# Mutating a minibinder against an IclR-type helix-turn-helix protein

The target, an HTH IclR-type domain-containing protein from Pseudomonadota: MRAFRGNGRPTLAELARAVDLPHATVLRFLQTLEEEGYAAREDSRWHLTPLVFELGFAAMESLGVTDTVQEILQKLADAYSGTSNLGEANPEGVIIIGRAMAPAERRRLVVMNLRVGSVLPPASALAGGLALAPGQWTRFDYPDSNQVSVAVPVPRAGSRLLSVGISVAAPEVEGNRLEADMVPALQQAAETIAGVIRVGVV

The starting design, a 75-residue minibinder with three helices: SEREKKIKKLEEYREEFLEIARLAFSGKASPETKEEARKIVKKVLEEAEKDPEDEEIMKMASLILLDFIILRLFN

Modelled complex:
Amino acid sequence: MRAFRGNGRPTLAELARAVDLPHATVLRFLQTLEEEGYAAREDSRWHLTPLVFELGFAAMESLGVTDTVQEILQKLADAYSGTSNLGEANPEGVIIIGRAMAPAERRRLVVMNLRVGSVLPPASALAGGLALAPGQWTRFDYPDSNQVSVAVPVPRAGSRLLSVGISVAAPEVEGNRLEADMVPALQQAAETIAGVIRVGVV
Amino acid sequence: SEREKKIKKLEEYREEFLEIARLAFSGKASPETKEEARKIVKKVLEEAEKDPEDEEIMKMASLILLDFIILRLFN
Repeated sequence: MRAFRGNGRPTLAELARAVDLPHATVLRFLQTLEEEGYAAREDSRWHLTPLVFELGFAAMESLGVTDTVQEILQKLADAYSGTSNLGEANPEGVIIIGRAMAPAERRRLVVMNLRVGSVLPPASALAGGLALAPGQWTRFDYPDSNQVSVAVPVPRAGSRLLSVGISVAAPEVEGNRLEADMVPALQQAAETIAGVIRVGVV
Repeated sequence: SEREKKIKKLEEYREEFLEIARLAFSGKASPETKEEARKIVKKVLEEAEKDPEDEEIMKMASLILLDFIILRLFN
């Protein structure tokens, strides 16, 4: 695992000054973070570990990543009158960490409990996207609701395993619209999301 | 209980801090607003240190220090 780069290695004195607290006080909380595996110390300098990225929602929210990613997801949802999701791998499948809906979807909303923090099973497009090689995509059909979900992998952003997908009414993928239009749009969104997340990693 | 009230209050402080951090990360926070965020972190850590044997309180407070370190790295 790789330590944070650049200016991500403050001393205890620098952190204590930044928060205006005694060294002993700040050290106690740094040691708690170290016990939890989120921070490590080398040569009197502290740095964050890759485990920080496994905090999920709270860490991403504190970095503002969700605001920028939300804009990307909203563009996808609007373009296809659907619902877009960003998912991250977890032991039970995939957890939704970002979600956007087109206005028409909000008005037609069937009672569904999916939101940021929901976990989808391995048998879903979003979960399927986690295991795909670059350039691959997957599709799940839901005939009972006349919906189709499509997902692509997000290019590696450190140790995180991510997928981006969209659910649309079945007519949105008729003809060659899926391969000629939607999949490239998802892949472009995935590339952009990967870039945003890499900038947010330190 | 009094402990439960303290935990709820610390959660409220962290939510307030995170809202300010989102503004700061996006470039929308004034210097005064950023100073307010720093004061919240200080207050949370001071309050949590009063119960140093309480693992839950110490972990909750440590997470706001983590968020502060992350914010500092991007600003």

The site is largely helical, with the target's hydrophobic Val19, Leu21, Phe29, Leu33 and Leu48 alongside its charged Asp20, Arg28 and Glu36. All structures are predicted, and every verdict on binding is computed from their interfaces rather than measured.

Each round mutates the reference, the best design so far. Mutated positions belong to the binder, and the residues they contact belong to the target.

## Round 1: p.Lys42Ser/p.Ala61Ile/p.Ile70Leu

Lys42, in helix 2, forms a salt bridge and a backbone hydrogen bond with Asp20. In helix 3, Ala61 rests on Phe29, and Ile70 on Leu48 and Leu63. The variant ranks far worse and has no reliable pose. Serine cannot keep the salt bridge and isoleucine may crowd Phe29, but these effects cannot be separated.

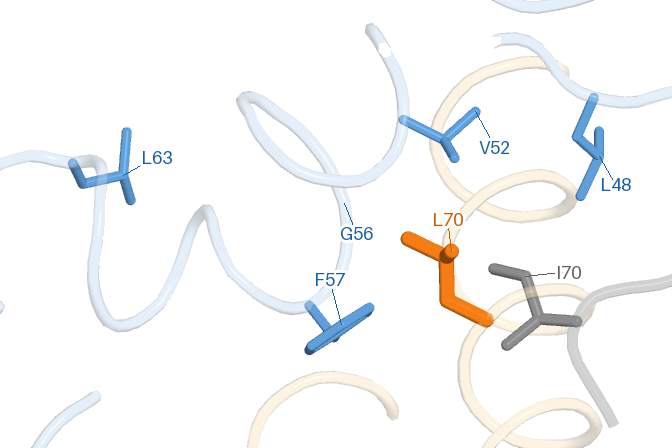
Binder p.Ile70Leu near target Leu48, Val52 and Leu63, with the old side chain gray, the new one orange and target residues blue. Only one of the repeated predictions is pictured each time, with dashes for its possible hydrogen bonds; a bond that most other predictions lack is treated as absent in the text.

## Round 2: p.Arg14Lys/p.Glu46Tyr/p.Glu49Tyr

Arg14 makes no lasting contact. Glu46 lies against Leu21, while Glu49 hydrogen-bonds to Thr25 and pairs with Arg28. Predicted binding is much weaker, with no dependable placement. Replacing two carboxylates with bulky rings may spoil this partly polar edge.

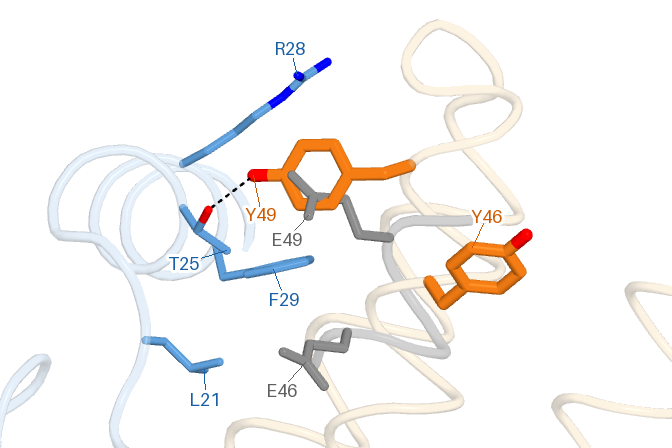
Binder p.Glu46Tyr/p.Glu49Tyr beside target Leu21, Thr25, Arg28 and Phe29.

## Round 3: p.Arg14Tyr/p.Leu45Phe/p.Leu73Phe

Arg14 has no steady partner, Leu45 sits against Leu21 and Phe29, and Leu73 grazes Asn7, Gly8, Leu48 and Val202. This design ranks far worse and cannot be placed confidently. One or more of the new rings may be too large.

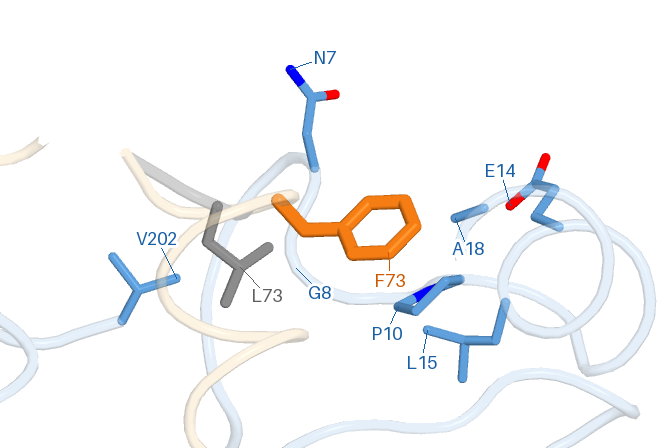
Binder p.Leu73Phe, overlaid on the reference pose, near target Asn7, Gly8 and Val202.

## Round 4: p.Pro52Tyr/p.Asp67Tyr

Pro52, in the loop before helix 3, only brushes Arg28, and Asp67 has no stable contact. The variant is predicted to bind more tightly and becomes the reference. In a shifted pose, Tyr52 lies against Arg28 and Tyr67 against Ala59. The rings probably cover previously unused surface, though neither can be credited alone.

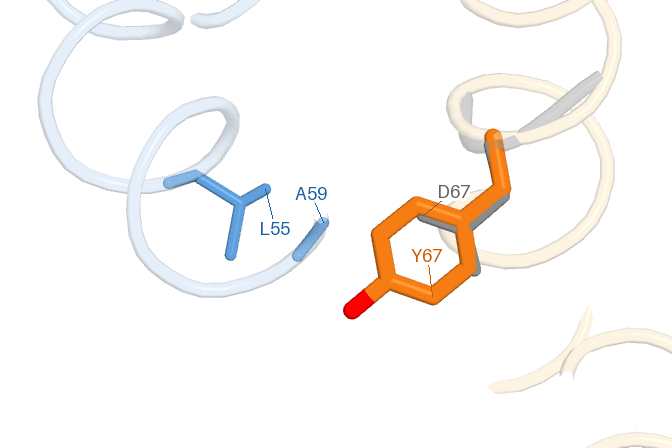
Binder p.Asp67Tyr beside target Leu55 and Ala59, with the old binder overlaid on the new pose.

## Round 5: p.Phe25Leu/p.Arg38Tyr/p.Leu66Arg

Phe25, in helix 1, contacts Leu63 and Val65. Arg38 meets Ala18, and Leu66 nestles among Leu33, Tyr38 and Leu48. The result ranks far worse, without a trustworthy pose. A charge in the hydrophobic surroundings of position 66 is a plausible cause.

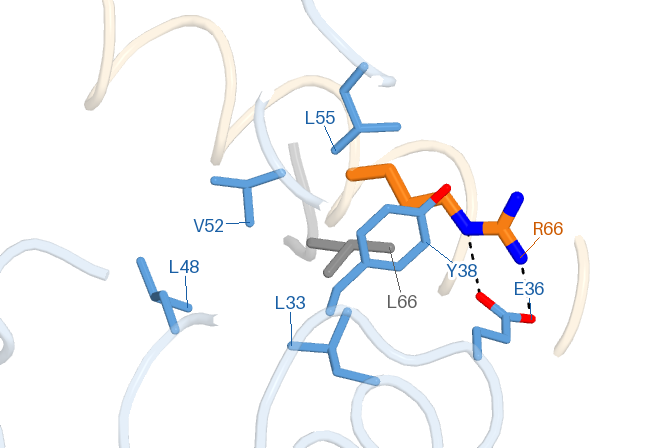
Binder p.Leu66Arg among target Leu33, Tyr38, Leu48 and Val52.

## Round 6: p.Leu18Ile/p.Val41Ile/p.Leu65Ala

Leu18 leans on Leu63, Val41 skims Val19, and Leu65 covers Phe29 and Leu30. The variant is predicted to bind far more weakly, and its position is uncertain. Alanine at 65 may leave a central cavity, although either isoleucine could contribute.

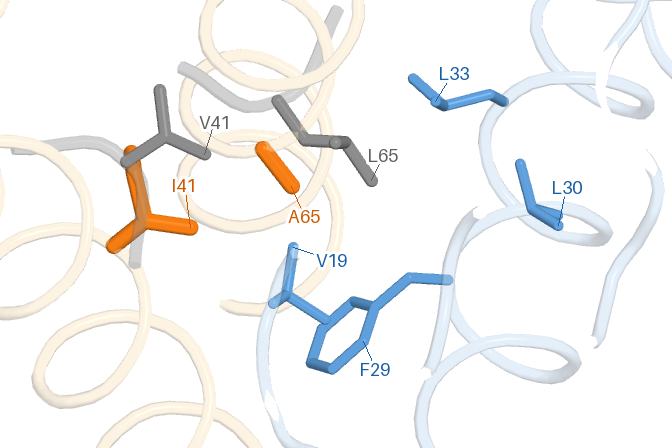
Binder p.Val41Ile/p.Leu65Ala with target Val19, Phe29, Leu30 and Leu33.

## Round 7: p.Leu45Gln/p.Lys59Gln

Leu45 spans Leu21 and Phe29, and Lys59 forms a salt bridge with Glu36. The pair ranks far worse, and no convincing complex emerges. One glutamine brings polarity to a nonpolar patch and the other removes a complementary charge, so either could be responsible.

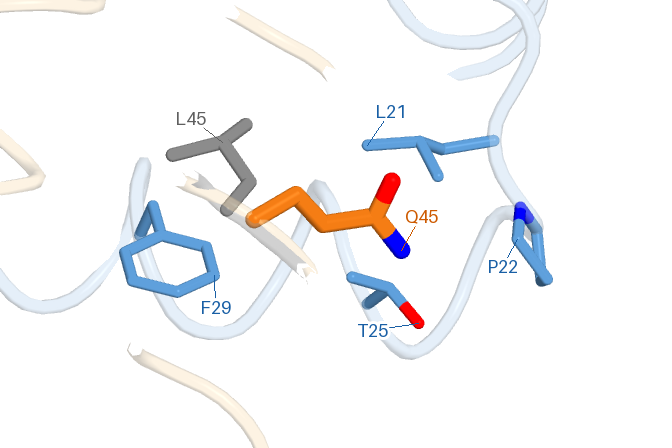
Binder p.Leu45Gln, overlaid on the reference pose, near target Leu21, Thr25 and Phe29.

## Round 8: p.Glu49Asp

Glu49 contacts Phe29, hydrogen-bonds to Thr25 and pairs with Arg28. Predicted binding is essentially unchanged, so the reference stays. Asp49 keeps the packing and salt bridge but loses the hydrogen bond, and binder Lys42 and Ser62 lose theirs to the target backbone. The shorter acid apparently suffices, perhaps helped by added packing from binder Ser62 and Ile70.

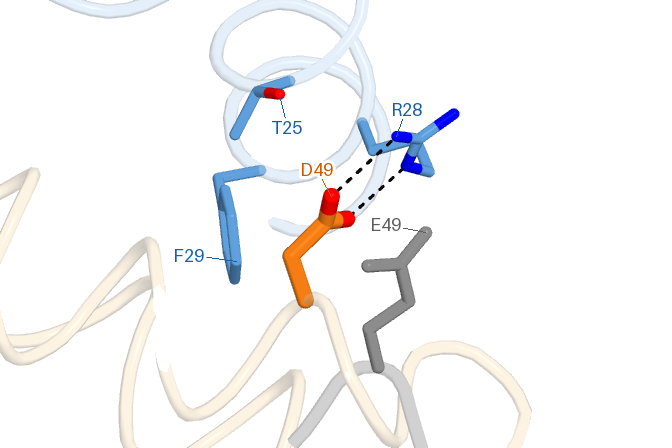
Binder p.Glu49Asp beside target Thr25, Arg28 and Phe29.

## Round 9: p.Val41Thr/p.Arg72Leu/p.Leu73Gln

Val41 lightly touches Val19. Near the end of helix 3, Arg72 rests on Ala18, while Leu73 grazes Phe4, Arg5, Gly8 and Leu48. This combination ranks better and is carried forward.

The pose shifts, seating Thr41 on Val19 and both Leu72 and Gln73 on Phe4. Binder Arg38 also gains a salt bridge with target Asp20. Leucine plausibly suits the Phe4 ring, and glutamine the polar loop beside it, but the gain belongs to the set.

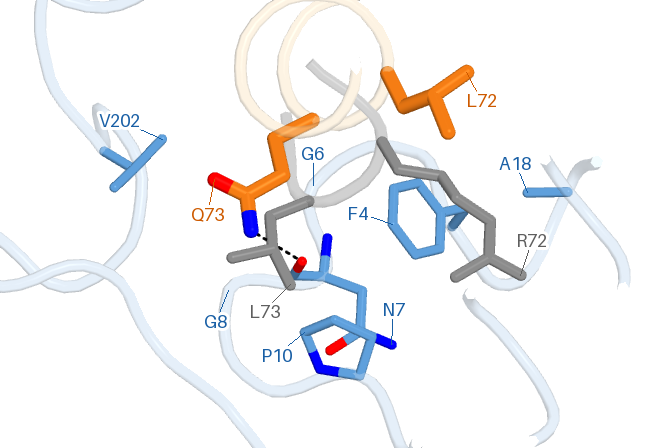
Binder p.Arg72Leu/p.Leu73Gln near target Phe4, Asn7, Gly8 and Ala18.

## Round 10: p.Leu45Gln/p.Tyr67Asp

Leu45 still contacts Leu21 and Phe29, whereas Tyr67 now lacks a steady partner. The variant is expected to bind much more weakly. Gln45 trades Phe29 for Thr25, Asp67 merely brushes Ala59, and in the altered pose binder Arg38 loses its hold on target Ala18, Val19 and Asp20. Glutamine's second appearance in a setback suggests that position 45 needs a hydrophobic group, though it is never tested alone.

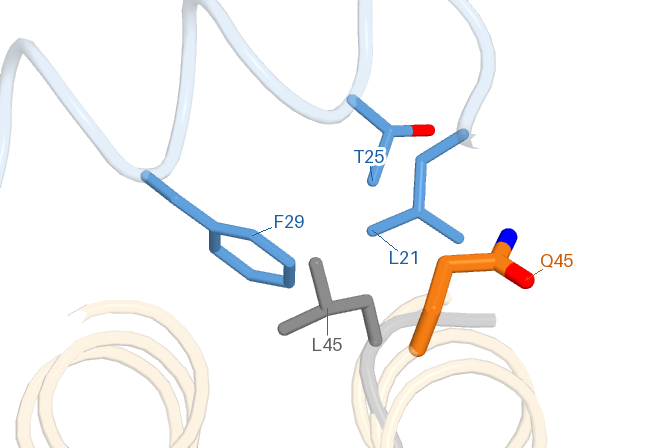
Binder p.Leu45Gln near target Leu21, Thr25 and Phe29, with the old binder overlaid on the new pose.

## Round 11: p.Ala21Trp/p.Leu45Phe

Ala21, in helix 1, has no consistent contact, while Leu45 lies against Leu21 and Phe29. The design ranks far worse, with no credible pose. Both substitutions add bulk that may not fit.

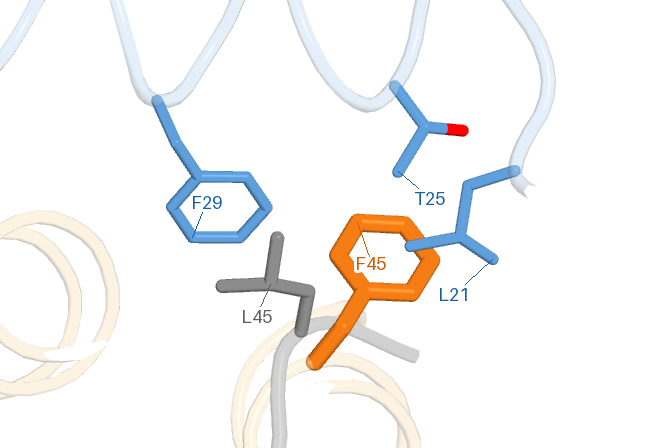
Binder p.Leu45Phe, overlaid on the reference pose, beside target Leu21, Thr25 and Phe29.

## Round 12: p.Phe25Ala

Phe25 now rests on Gly195 and Val199, near the target's C terminus. The mutant is predicted to bind more tightly and takes over as the reference. Ala25 only skims Ser62, Leu63 and Gly64, but binder Ala21 and Tyr67 now reach target Leu63, and binder Leu65 reaches target Leu33. Removing the ring may let its neighbors settle closer. The leucine tried here in round 5 came with other mutations and says little about size.

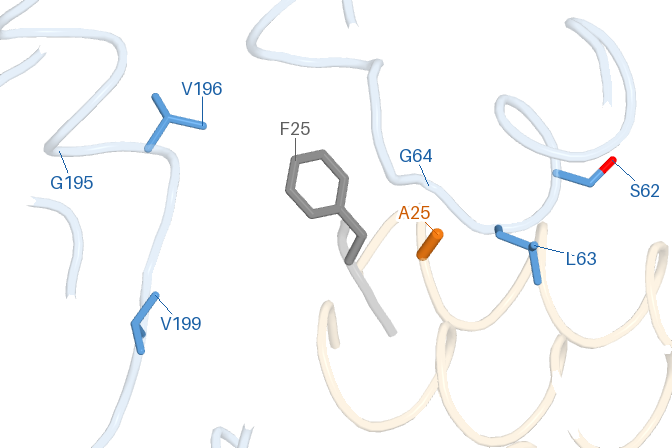
Binder p.Phe25Ala with target Ser62, Leu63, Gly64, Gly195 and Val199.

## Round 13: p.Glu49Asp/p.Ala61Gly/p.Phe74Asn

Glu49 hydrogen-bonds to Thr25, Ala61 meets Phe29, and Phe74 contacts Val65. The ranking hardly moves, and the reference is kept. Asp49 pairs with Arg28 in place of the hydrogen bond, Gly61 makes only glancing contact with Phe29, and Asn74 lies against Gly64 and Val65. Small gains and losses may cancel.

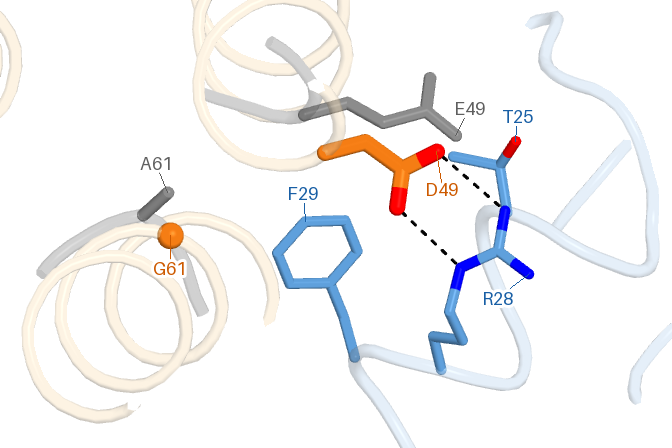
Binder p.Glu49Asp/p.Ala61Gly near target Thr25, Arg28 and Phe29.

## Round 14: p.Glu35Ala/p.Leu66Tyr/p.Phe74Leu

Glu35 grazes Met1, and Phe74 lies on Val65. Leu66 fills a pocket lined by Leu33, Tyr38, Leu48, Val52 and Leu55. Computed binding is far weaker. Ala35 and Leu74 make no lasting contact, while Tyr66 exchanges Val52 and Leu55 for Leu51 and a hydrogen bond to the Thr49 backbone. Binder Leu18 and Ala21 also release target Leu63. As with arginine, a larger, more polar residue may fit this pocket poorly, though neither is tested alone.

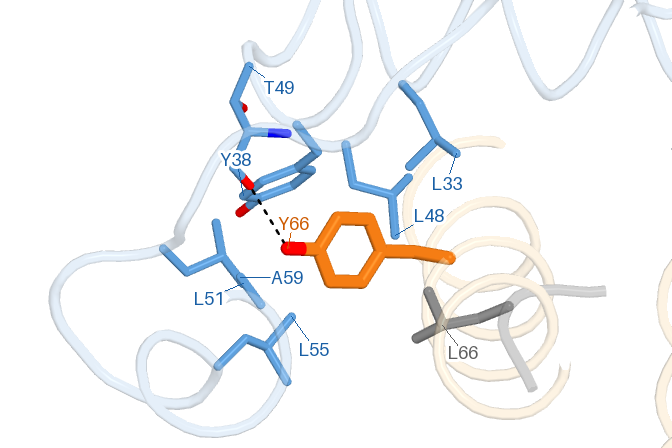
Binder p.Leu66Tyr among target Leu33, Tyr38, Leu48, Thr49, Leu51 and Leu55.

## Round 15: p.Leu45Phe

Leu45 again lies against Leu21 and Phe29. The mutant ranks far worse and has no reliable pose. Phenylalanine alone thus produces a setback like those of rounds 3 and 11, probably because its rigid ring does not fit the space leucine fills.

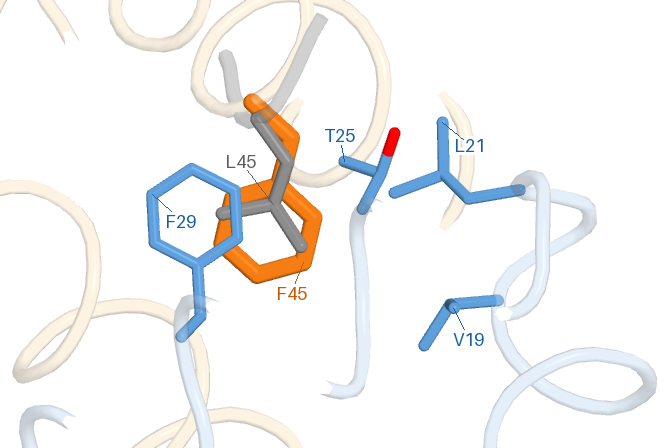
Binder p.Leu45Phe beside target Val19, Leu21, Thr25 and Phe29.

## The final design

The best design comes from round 12 and carries p.Phe25Ala/p.Val41Thr/p.Pro52Tyr/p.Asp67Tyr/p.Arg72Leu/p.Leu73Gln. It ranks far better than the start, and its interface is predicted with confidence.

Its sequence: SEREKKIKKLEEYREEFLEIARLAASGKASPETKEEARKITKKVLEEAEKDYEDEEIMKMASLILLYFIILLQFN

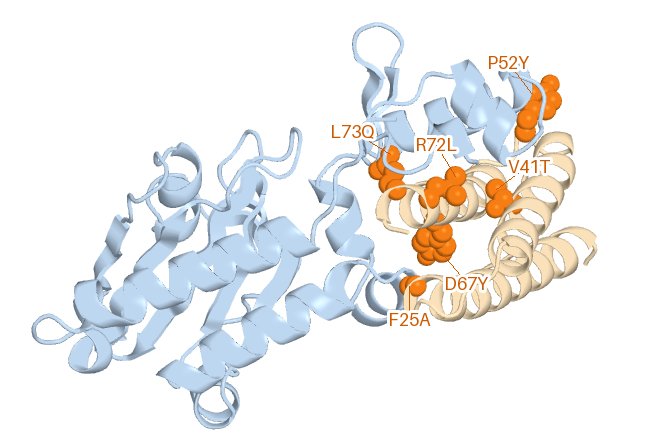
The final complex, with the target pale blue, the binder pale orange and side chains that differ from the start as orange spheres.

## What this target wants

The predictions favor an aliphatic center: binder Leu45 on target Leu21 and Phe29, Leu65 on Phe29, Leu30 and Leu33, and Leu66 in the pocket beside Tyr38. Binder Ala61 fits against Phe29, while Phe68 and Ile69 extend the hydrophobic surface toward target Val19 and Leu15.

Around this center, the favored designs keep complementary charges, with binder Arg38 and Lys42 facing target Asp20, and Lys59 facing Glu36. Either acid serves at position 49, near target Thr25 and Arg28. At the edges, the models prefer alanine to phenylalanine at 25. They also favor tyrosines at 52 and 67 as a pair, and Thr41, Leu72 and Gln73 as a set, the last two lying against target Phe4.

The clearest thing to avoid is phenylalanine at 45. Glutamine at 45, alanine at 65, and arginine or tyrosine at 66 are also disfavored, although that evidence comes only from combined mutations.